Client: What surface does this antibody Fv cover on its target, the anti-sigma regulatory factor (a Ser/Thr protein kinase) from Geodermatophilaceae?

The target is: MLDDSWPQKSPPGLRGDVWQWDLSSVAQLPTVRADLRRVLGDAPAVDTDESFEERFLLAFEELASNGLRHGGRPVRARVTATGDGWLIDVSDSLTERPPQPAIGRDPAQGGLGLLLTARLTSAHGWHVTAGRKHVWACCR

The starting design is: VH: QVQLVQSGAEVKKPGASVKVSCKAFGYTNLDFFIHWVRQAPGQGLEWVGWIFIAGGPPRYAQKFQGRVTMTRDTSISTAYMELSRLRSDDTAVYYCARADIEPPSMLDSWGQGTMVTVSS VL: DIQMTQSPSSVSASVGDRVTIACQASQYIKRALNWYQQRPGKAPQLLIYKASSLYSGVPSRFSGSGSGTDFTLTINSLQPEDFATYYCQQGYEYPLTFGGGTKLEIK

Backbone model:
């Protein structure tokens, strides 16, 4: 039985360099992806291989797309480089709408595509703070 | 060893739809992708899209957006690809291929292929 | 989209020969490059991933190299079962794309 939950909890209190994007449409994602590749290349203390980059970018795109499809504006994406990994945090204004993974549903319906992110990352969750819903995942 | 078994050959007329199945065996968990890749006769390989078996929306190559639908039935570990508004240039062998999450783009097991022929 | 260009499109060789096949990406893809073998009438099979890593069960006569935009597949001491078509594939961005293939024929 696969774990399909997305727990309500705060991310680890990690410190490190932070990058942020305000997102208004999925059309921005190619540009943000290019920025992220530069970010991953510019963090020499965290040596990443191609397999990690592939998983990270896919997880980021799923969280960002999920926020854009199902969240309330403004949608914001943050990436934090920590000493032992990366934190992705996508926030939106619909605090009353918890993230819900879609299992076995018609993919054309669009659900929260969070199951893929959960499987691609080492930790994940969501929480509400300062009037915003944050959906987050850690990659190592 | 993951093994993929696909449904049999199909002959269709232009404008019809086809749905190809891909059943997985020998996996230990559902944390894998099924990619669909096609090969027109005498031609190379073309990526159509993928679906993650445990859940979530599929991703399609832009060329097929609007004509392809990928679905899954996790109870029987089966992925499906449906291509609509078929044209003669959709004639190809359609492969399903598996990737786990490290990395998602490494196609380490392939189905036997399903020949789809579109003719008037 | 990233275009993958393979050369040569075909090559004739004898058993025991060393064969090198080239693959060039239209942009930087780091080492996100896989190689597949497709025997006539069969599905492709994975040979090499991450440009140079040998997939489980693949004979050591196969090797891959390269980074960035230029990659090679080398077959040392060609065997009868190696006569097939070889494809490179980038895993750097979607859509995933393949080279046009290199057909290896018996001389």
């Amino acid at each position: 039985m696969l774990d399909d939950s997305w727990p309500q909890k705060s991310p680890p209190g990690l410190r490190g360099d932070v990058w942020q994007w305000d997102l208004s449409s999925v059309a921005q994602l190619p540009t943000v992806r290019a920025d992220l590749r530069r970010v991953l290349g510019d963090a020499p203390a965290v040596d990443t291989d191609e397999s990690f980059e592939e998983r990270f970018l896919l997880a980021f795109e799923e969280l960002a797309s999920n926020g854009l499809r199902h969240g309330g504006r403004p949608v914001r994406a943050r990436v934090t480089a920590t000493g032992d990994g990366w934190l992705i945090d996508v926030s939106d204004s619909l605090t009353e709408r918890p993230p819900q993974p879609a299992i076995g549903r018609d993919p054309a319906q669009g659900g929260l595509g969070l199951l893929l992110t959960a499987r691609l990352t080492s930790a994940h969750g969501w929480h509400v703070t300062a009037g915003r819903k944050h959906v987050w995942a850690c990659c190592r | 060893q993951v093994q993929l078994v696909q449904s049999g050959a199909e002959v269709k007329k232009p404008g019809a739809s086809v749905k190809v199945s891909c059943k997985a065996f020998g996996y230990t968990n559902l944390d894998f992708f099924i990619h669909w890749v096609r090969q027109a006769p005498g031609q190379g390989l073309e990526w159509v899209g993928w679906i993650f078996i445990a859940g979530g929306p599929p991703r399609y190559a832009q060329k097929f957006q609007g004509r392809v639908t990928m679905t899954r039935d996790t109870s029987i570990s089966t992925a499906y690809m449906e291509l609509s508004r078929l044209r003669s240039d959709d004639t190809a062998v359609y492969y399903c291929a598996r990737a786990d999450i490290e990395p998602p783009s490494m196609l380490d097991s392939w189905g036997q292929g399903t020949m789809v022929t579109v003719s008037s | 989209d990233i275009q993958m260009t393979q050369s040569p499109s075909s090559v004739s060789a004898s058993v025991g020969d060393r064969v090198t096949i080239a693959c060039q990406a239209s942009q930087y893809i780091k080492r996100a490059l896989n190689w597949y073998q497709q025997r006539p009438g069969k599905a492709p099979q994975l040979l090499i991933y991450k440009a140079s890593s040998l997939y489980s069960g693949v004979p050591s006569r196969f090797s891959g190299s390269g980074s960035g935009t230029d990659f090679t597949l080398t077959i040392n001491s060609l065997q009868p079962e190696d006569f097939a078509t070889y494809y490179c594939q980038q895993g750097y961005e979607y859509p995933l794309t393949f080279g046009g293939g290199t057909k290896l024929e018996i001389k």

Consultant: It covers a highly charged helical surface and a neighbouring leucine-rich patch, with their adjoining loops. The structures and binding effects discussed here are all predicted, not measured. Binder residues carry H: or L: for the heavy or light chain, target residues have no prefix, and numbering is sequential along each chain. Each round changes the best design so far, the template.

Client: What does L:G91F do? This CDR-L3 glycine only grazes E54.

Consultant: Predicted affinity increases, and the change enters the template. The phenylalanine rests against E50, probably filling space that glycine leaves empty.

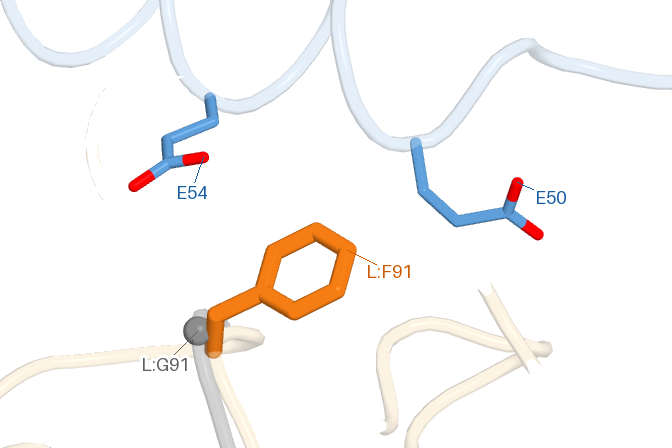
L:G91F beside E50 and E54, with the old side chain gray, the new one orange and target residues blue. In every panel, a dashed line is a polar contact in that particular model; some don't hold up in repeat predictions, and the text doesn't count them.

Client: And L:F91I, replacing that ring against E50?

Consultant: Predicted binding is weaker, so phenylalanine stays. Isoleucine hardly reaches E54, while L:K30 and L:A32 lose their packing against E50, and H:P103 against S51. Its branched shape may fit poorly and disturb its neighbours.

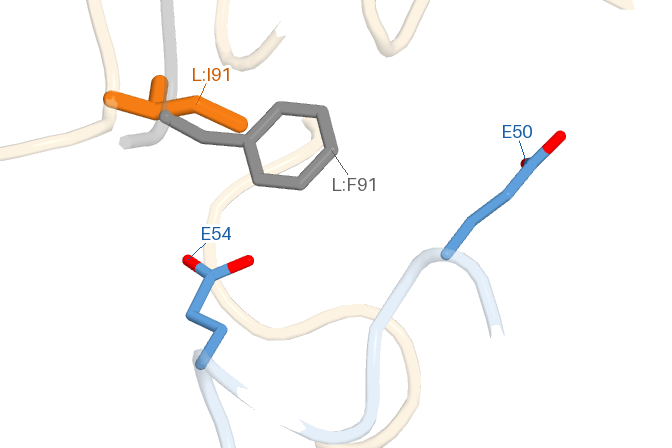
L:F91I with target residues E50 and E54.

Client: In CDR-H2, H:P58 just brushes P107. What about H:P58M?

Consultant: Predicted affinity is about the same, and the template stands. Methionine finds no lasting target contact, so its length seems to offer nothing.

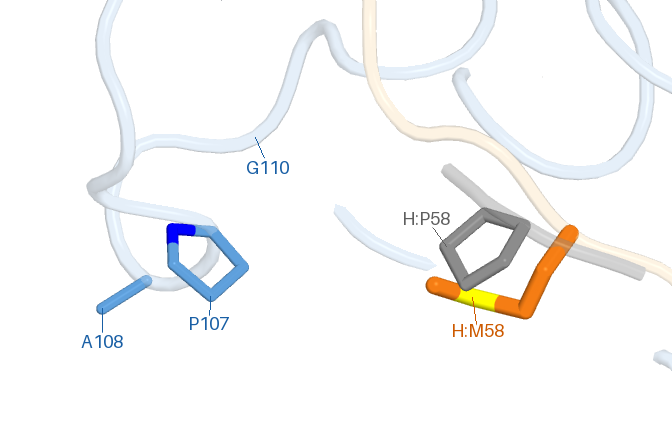
H:P58M near target residues P107, A108 and G110.

Client: L:E93 forms a salt bridge with R37. How does L:E93Y fare?

Consultant: There is little difference in predicted binding, so glutamate remains. Tyrosine lies against R37, and the backbone hydrogen bond between L:Y92 and R33 disappears. The new packing may roughly offset the lost polar contacts.

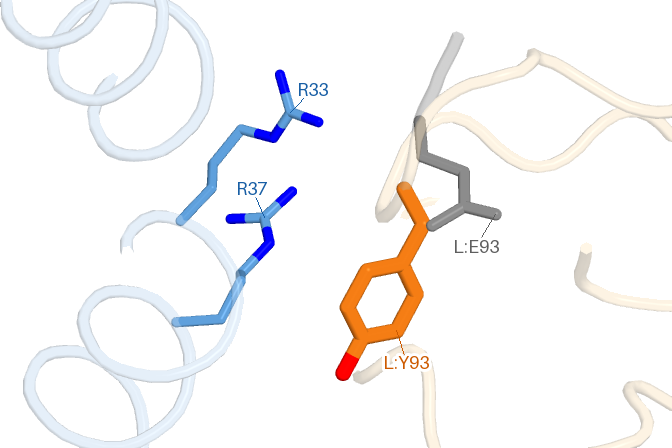
L:E93Y with target residues R33 and R37.

Client: Next door, L:Y92 leans on R37 and has backbone hydrogen bonds with R33 and R37. What follows from L:Y92R?

Consultant: Predicted affinity holds level, and the template keeps tyrosine. Arginine retains the packing and backbone bond with R37, though not the bond with R33, and adds a salt bridge to E53. Repulsion from nearby R37 plausibly cancels that gain.

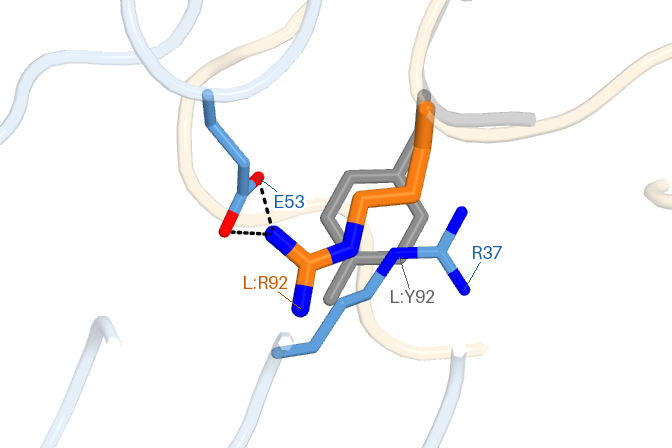
L:Y92R with target residues R37 and E53.

Client: Back at the proline that skims P107, what does H:P58A give?

Consultant: Stronger predicted binding, so alanine is carried forward. It has no stable target contact itself, but neighbouring H:P57 now meets L116. Since methionine brings no such benefit, removing proline seems insufficient; a small replacement may let the loop settle.

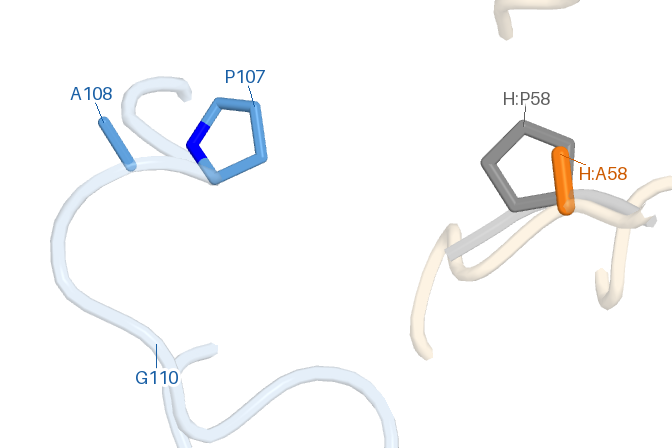
H:P58A near target residues P107, A108 and G110.

Client: H:P57 now sits against L112 and L116. What happens with H:P57S?

Consultant: Predicted affinity hardly moves, and proline stays. Serine keeps the L112 contact without reaching L116, which suggests that the L116 contact alone does not explain the previous round.

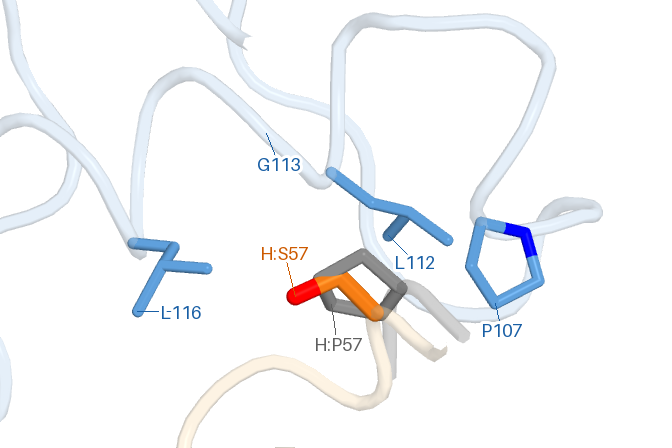
H:P57S among target residues P107, L112, G113 and L116.

Client: And H:G56W, where glycine makes only glancing contact with L112?

Consultant: Predicted affinity decreases, so the template retains glycine. Tryptophan reaches R105, P107 and L112, yet those added contacts do not account for the result. Perhaps the loop needs glycine's flexibility or cannot comfortably house the bulk.

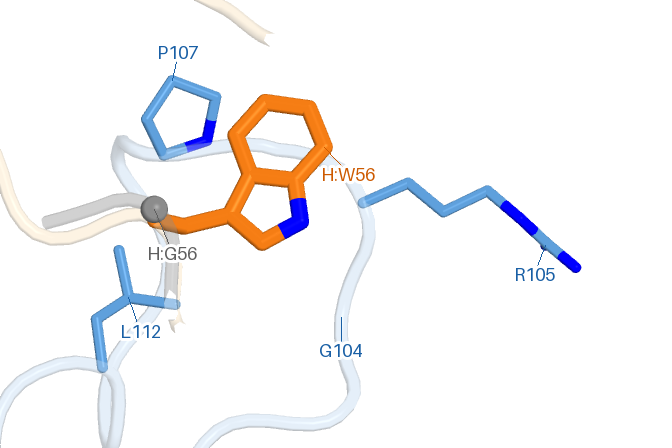
H:G56W with target residues G104, R105, P107 and L112.

Client: In CDR-H3, H:S105 hydrogen-bonds to E54 through both backbone and side chain. What does H:S105G do?

Consultant: Binding is predicted to be weaker, and serine is kept. Glycine has no steady hold on the target. L:Y94 picks up a hydrogen bond to E54, but apparently cannot replace serine's grip on that carboxylate.

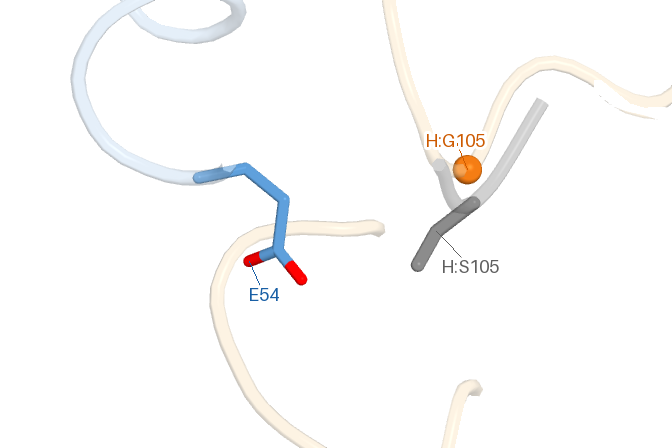
H:S105G beside target residue E54.

Client: What about L:F91G, returning the ring on E50 to the starting glycine?

Consultant: This round decreases predicted affinity, so phenylalanine remains. Glycine again only grazes E54. Together with the isoleucine result, this suggests that the ring's fit against E50 is what matters.

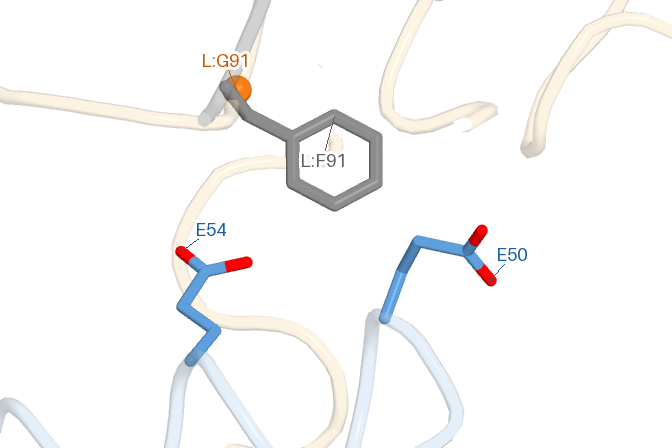
L:F91G with target residues E50 and E54.

Client: H:E102 lies along R55 and forms a salt bridge with it. How does H:E102Q compare?

Consultant: Predicted binding is essentially unchanged, as is the template. Glutamine preserves the packing without the salt bridge, so shape may count for more than charge here.

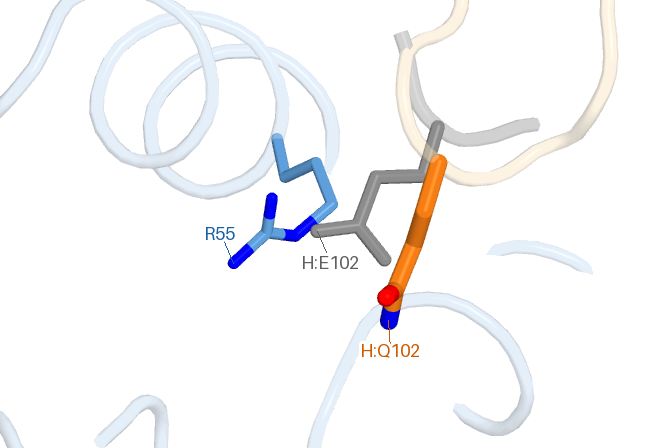
H:E102Q beside target residue R55.

Client: In CDR-H2, H:G55 lightly touches A102, L112 and L115. What comes of H:G55D?

Consultant: Predicted affinity increases, and aspartate joins the template. It nestles against L115 and hydrogen-bonds to the backbone of G113, L114, L115 and L116. Here a target loop turns into a helix. The first turn of a helix exposes backbone NH groups and carries a partial positive charge, so the carboxylate probably acts as a cap.

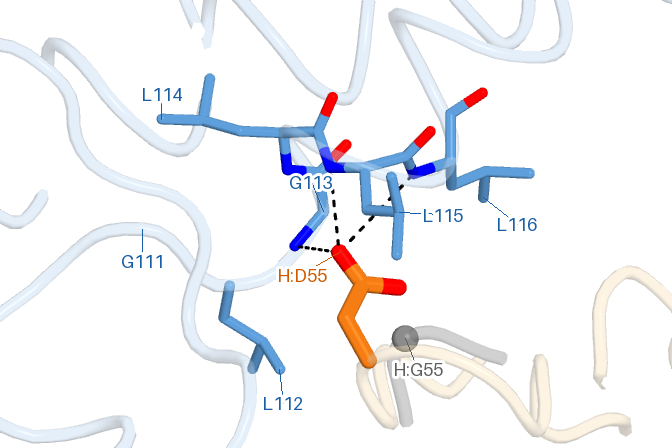
H:G55D alongside the target stretch from G111 to L116.

Client: L:Y94 is only just in contact with L58. What is the effect of L:Y94F?

Consultant: Weaker predicted binding, which leaves tyrosine in place. Phenylalanine packs more fully against L58, so its contacts do not explain the loss. The missing hydroxyl may suit the polar surroundings, since it bonds to E54 in the H:S105G variant.

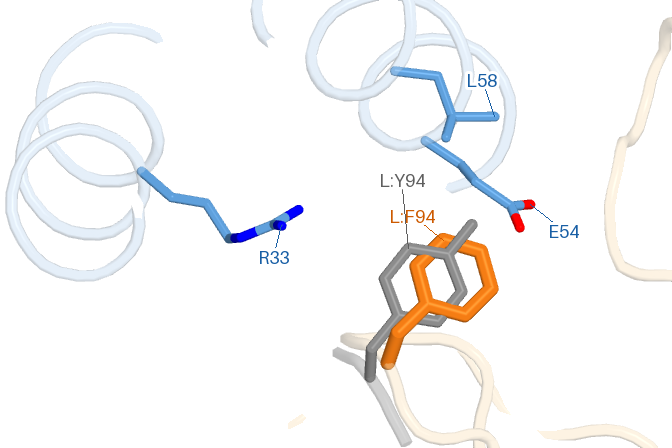
L:Y94F with target residues R33, E54 and L58.

Client: In CDR-L2, L:K50 makes a salt bridge with D49 and rests on E50. And L:K50V?

Consultant: Predicted affinity decreases sharply, and lysine stays. Valine still touches E50, but the D49 bridge is gone and H:P104 loses contact with L58, although L:E93 gains a bridge to R37. This acidic stretch likely favors a long, positive side chain.

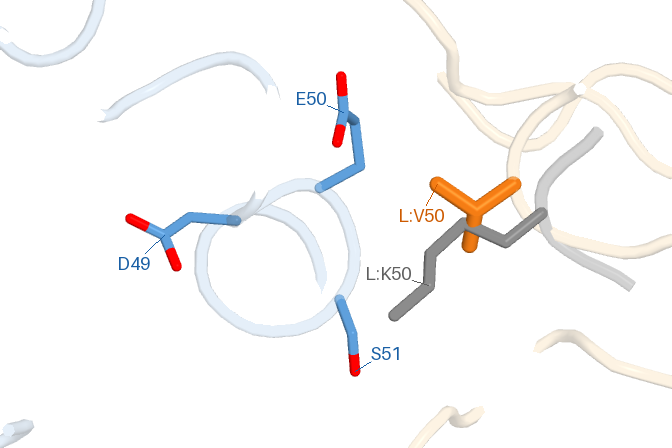
L:K50V with target residues D49, E50 and S51.

Client: H:W50 presses against both L58 and L116. What does H:W50M bring?

Consultant: Predicted binding is far weaker, so the template keeps tryptophan. Methionine scarcely meets L58, H:F33 loses that leucine, and H:D55 loses its bonds to G113 and L114. New L:Y94 contacts with E54 and L58 do not make up for it. The broad, rigid ring probably spans the leucines and steadies the surrounding interface.

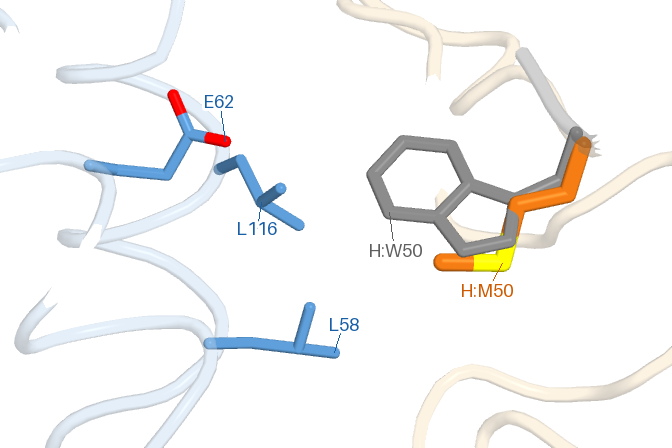
H:W50M among target residues L58, E62 and L116.

Client: In CDR-H3, H:I101 lies against R119. How does H:I101D turn out?

Consultant: There is a large decrease in predicted affinity, and isoleucine is retained. Aspartate forms a salt bridge with R119, while H:P103 gains contact with S51 and L:Y94 with L58. However, H:F33 and H:W50 come away from L58, and H:D55 loses its bond to G113. Placing a charge beside the leucine patch may cost more in lost hydration and packing than the bridge returns.

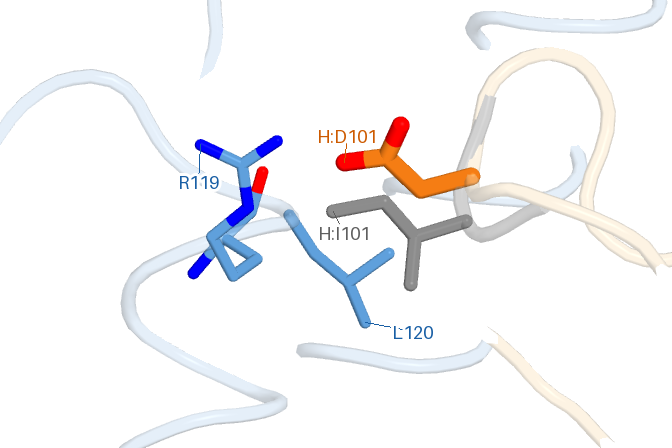
H:I101D with target residues R119 and L120.

Client: Which design is best overall?

Consultant: The template carrying L:G91F, H:P58A and H:G55D. Its predicted binding is far stronger than that of the start, and its interface is modelled with confidence.

Its sequence is: VH: QVQLVQSGAEVKKPGASVKVSCKAFGYTNLDFFIHWVRQAPGQGLEWVGWIFIADGPARYAQKFQGRVTMTRDTSISTAYMELSRLRSDDTAVYYCARADIEPPSMLDSWGQGTMVTVSS VL: DIQMTQSPSSVSASVGDRVTIACQASQYIKRALNWYQQRPGKAPQLLIYKASSLYSGVPSRFSGSGSGTDFTLTINSLQPEDFATYYCQQFYEYPLTFGGGTKLEIK

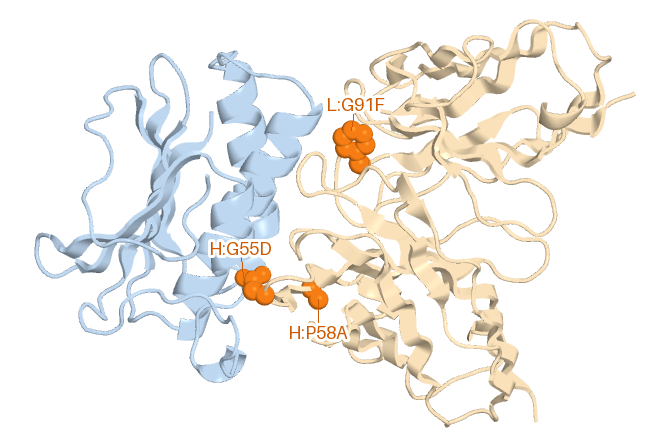
The whole final complex, with the target pale blue, the binder pale orange and side chains that differ from the start as orange spheres.

Client: So what does this target want from a binder?

Consultant: Around the leucines, the predictions favor a large aromatic at H:50, a hydrophobic side chain at H:101 against R119, and aspartate at H:55 to meet the backbone from G113 to L116. Nearby, small residues do best: glycine at H:56 and alanine at H:58. On the acidic surface, they favor lysine at L:50 for D49, phenylalanine at L:91 against E50, serine at H:105 for E54, and tyrosine over phenylalanine at L:94.

H:57, H:102, L:92 and L:93 each tolerate the one alternative tried. Avoid bulk at H:56, and above all avoid shrinking H:W50, removing the long positive side chain of L:K50, or putting an acid at H:101. An extra contact or salt bridge does not by itself increase predicted affinity.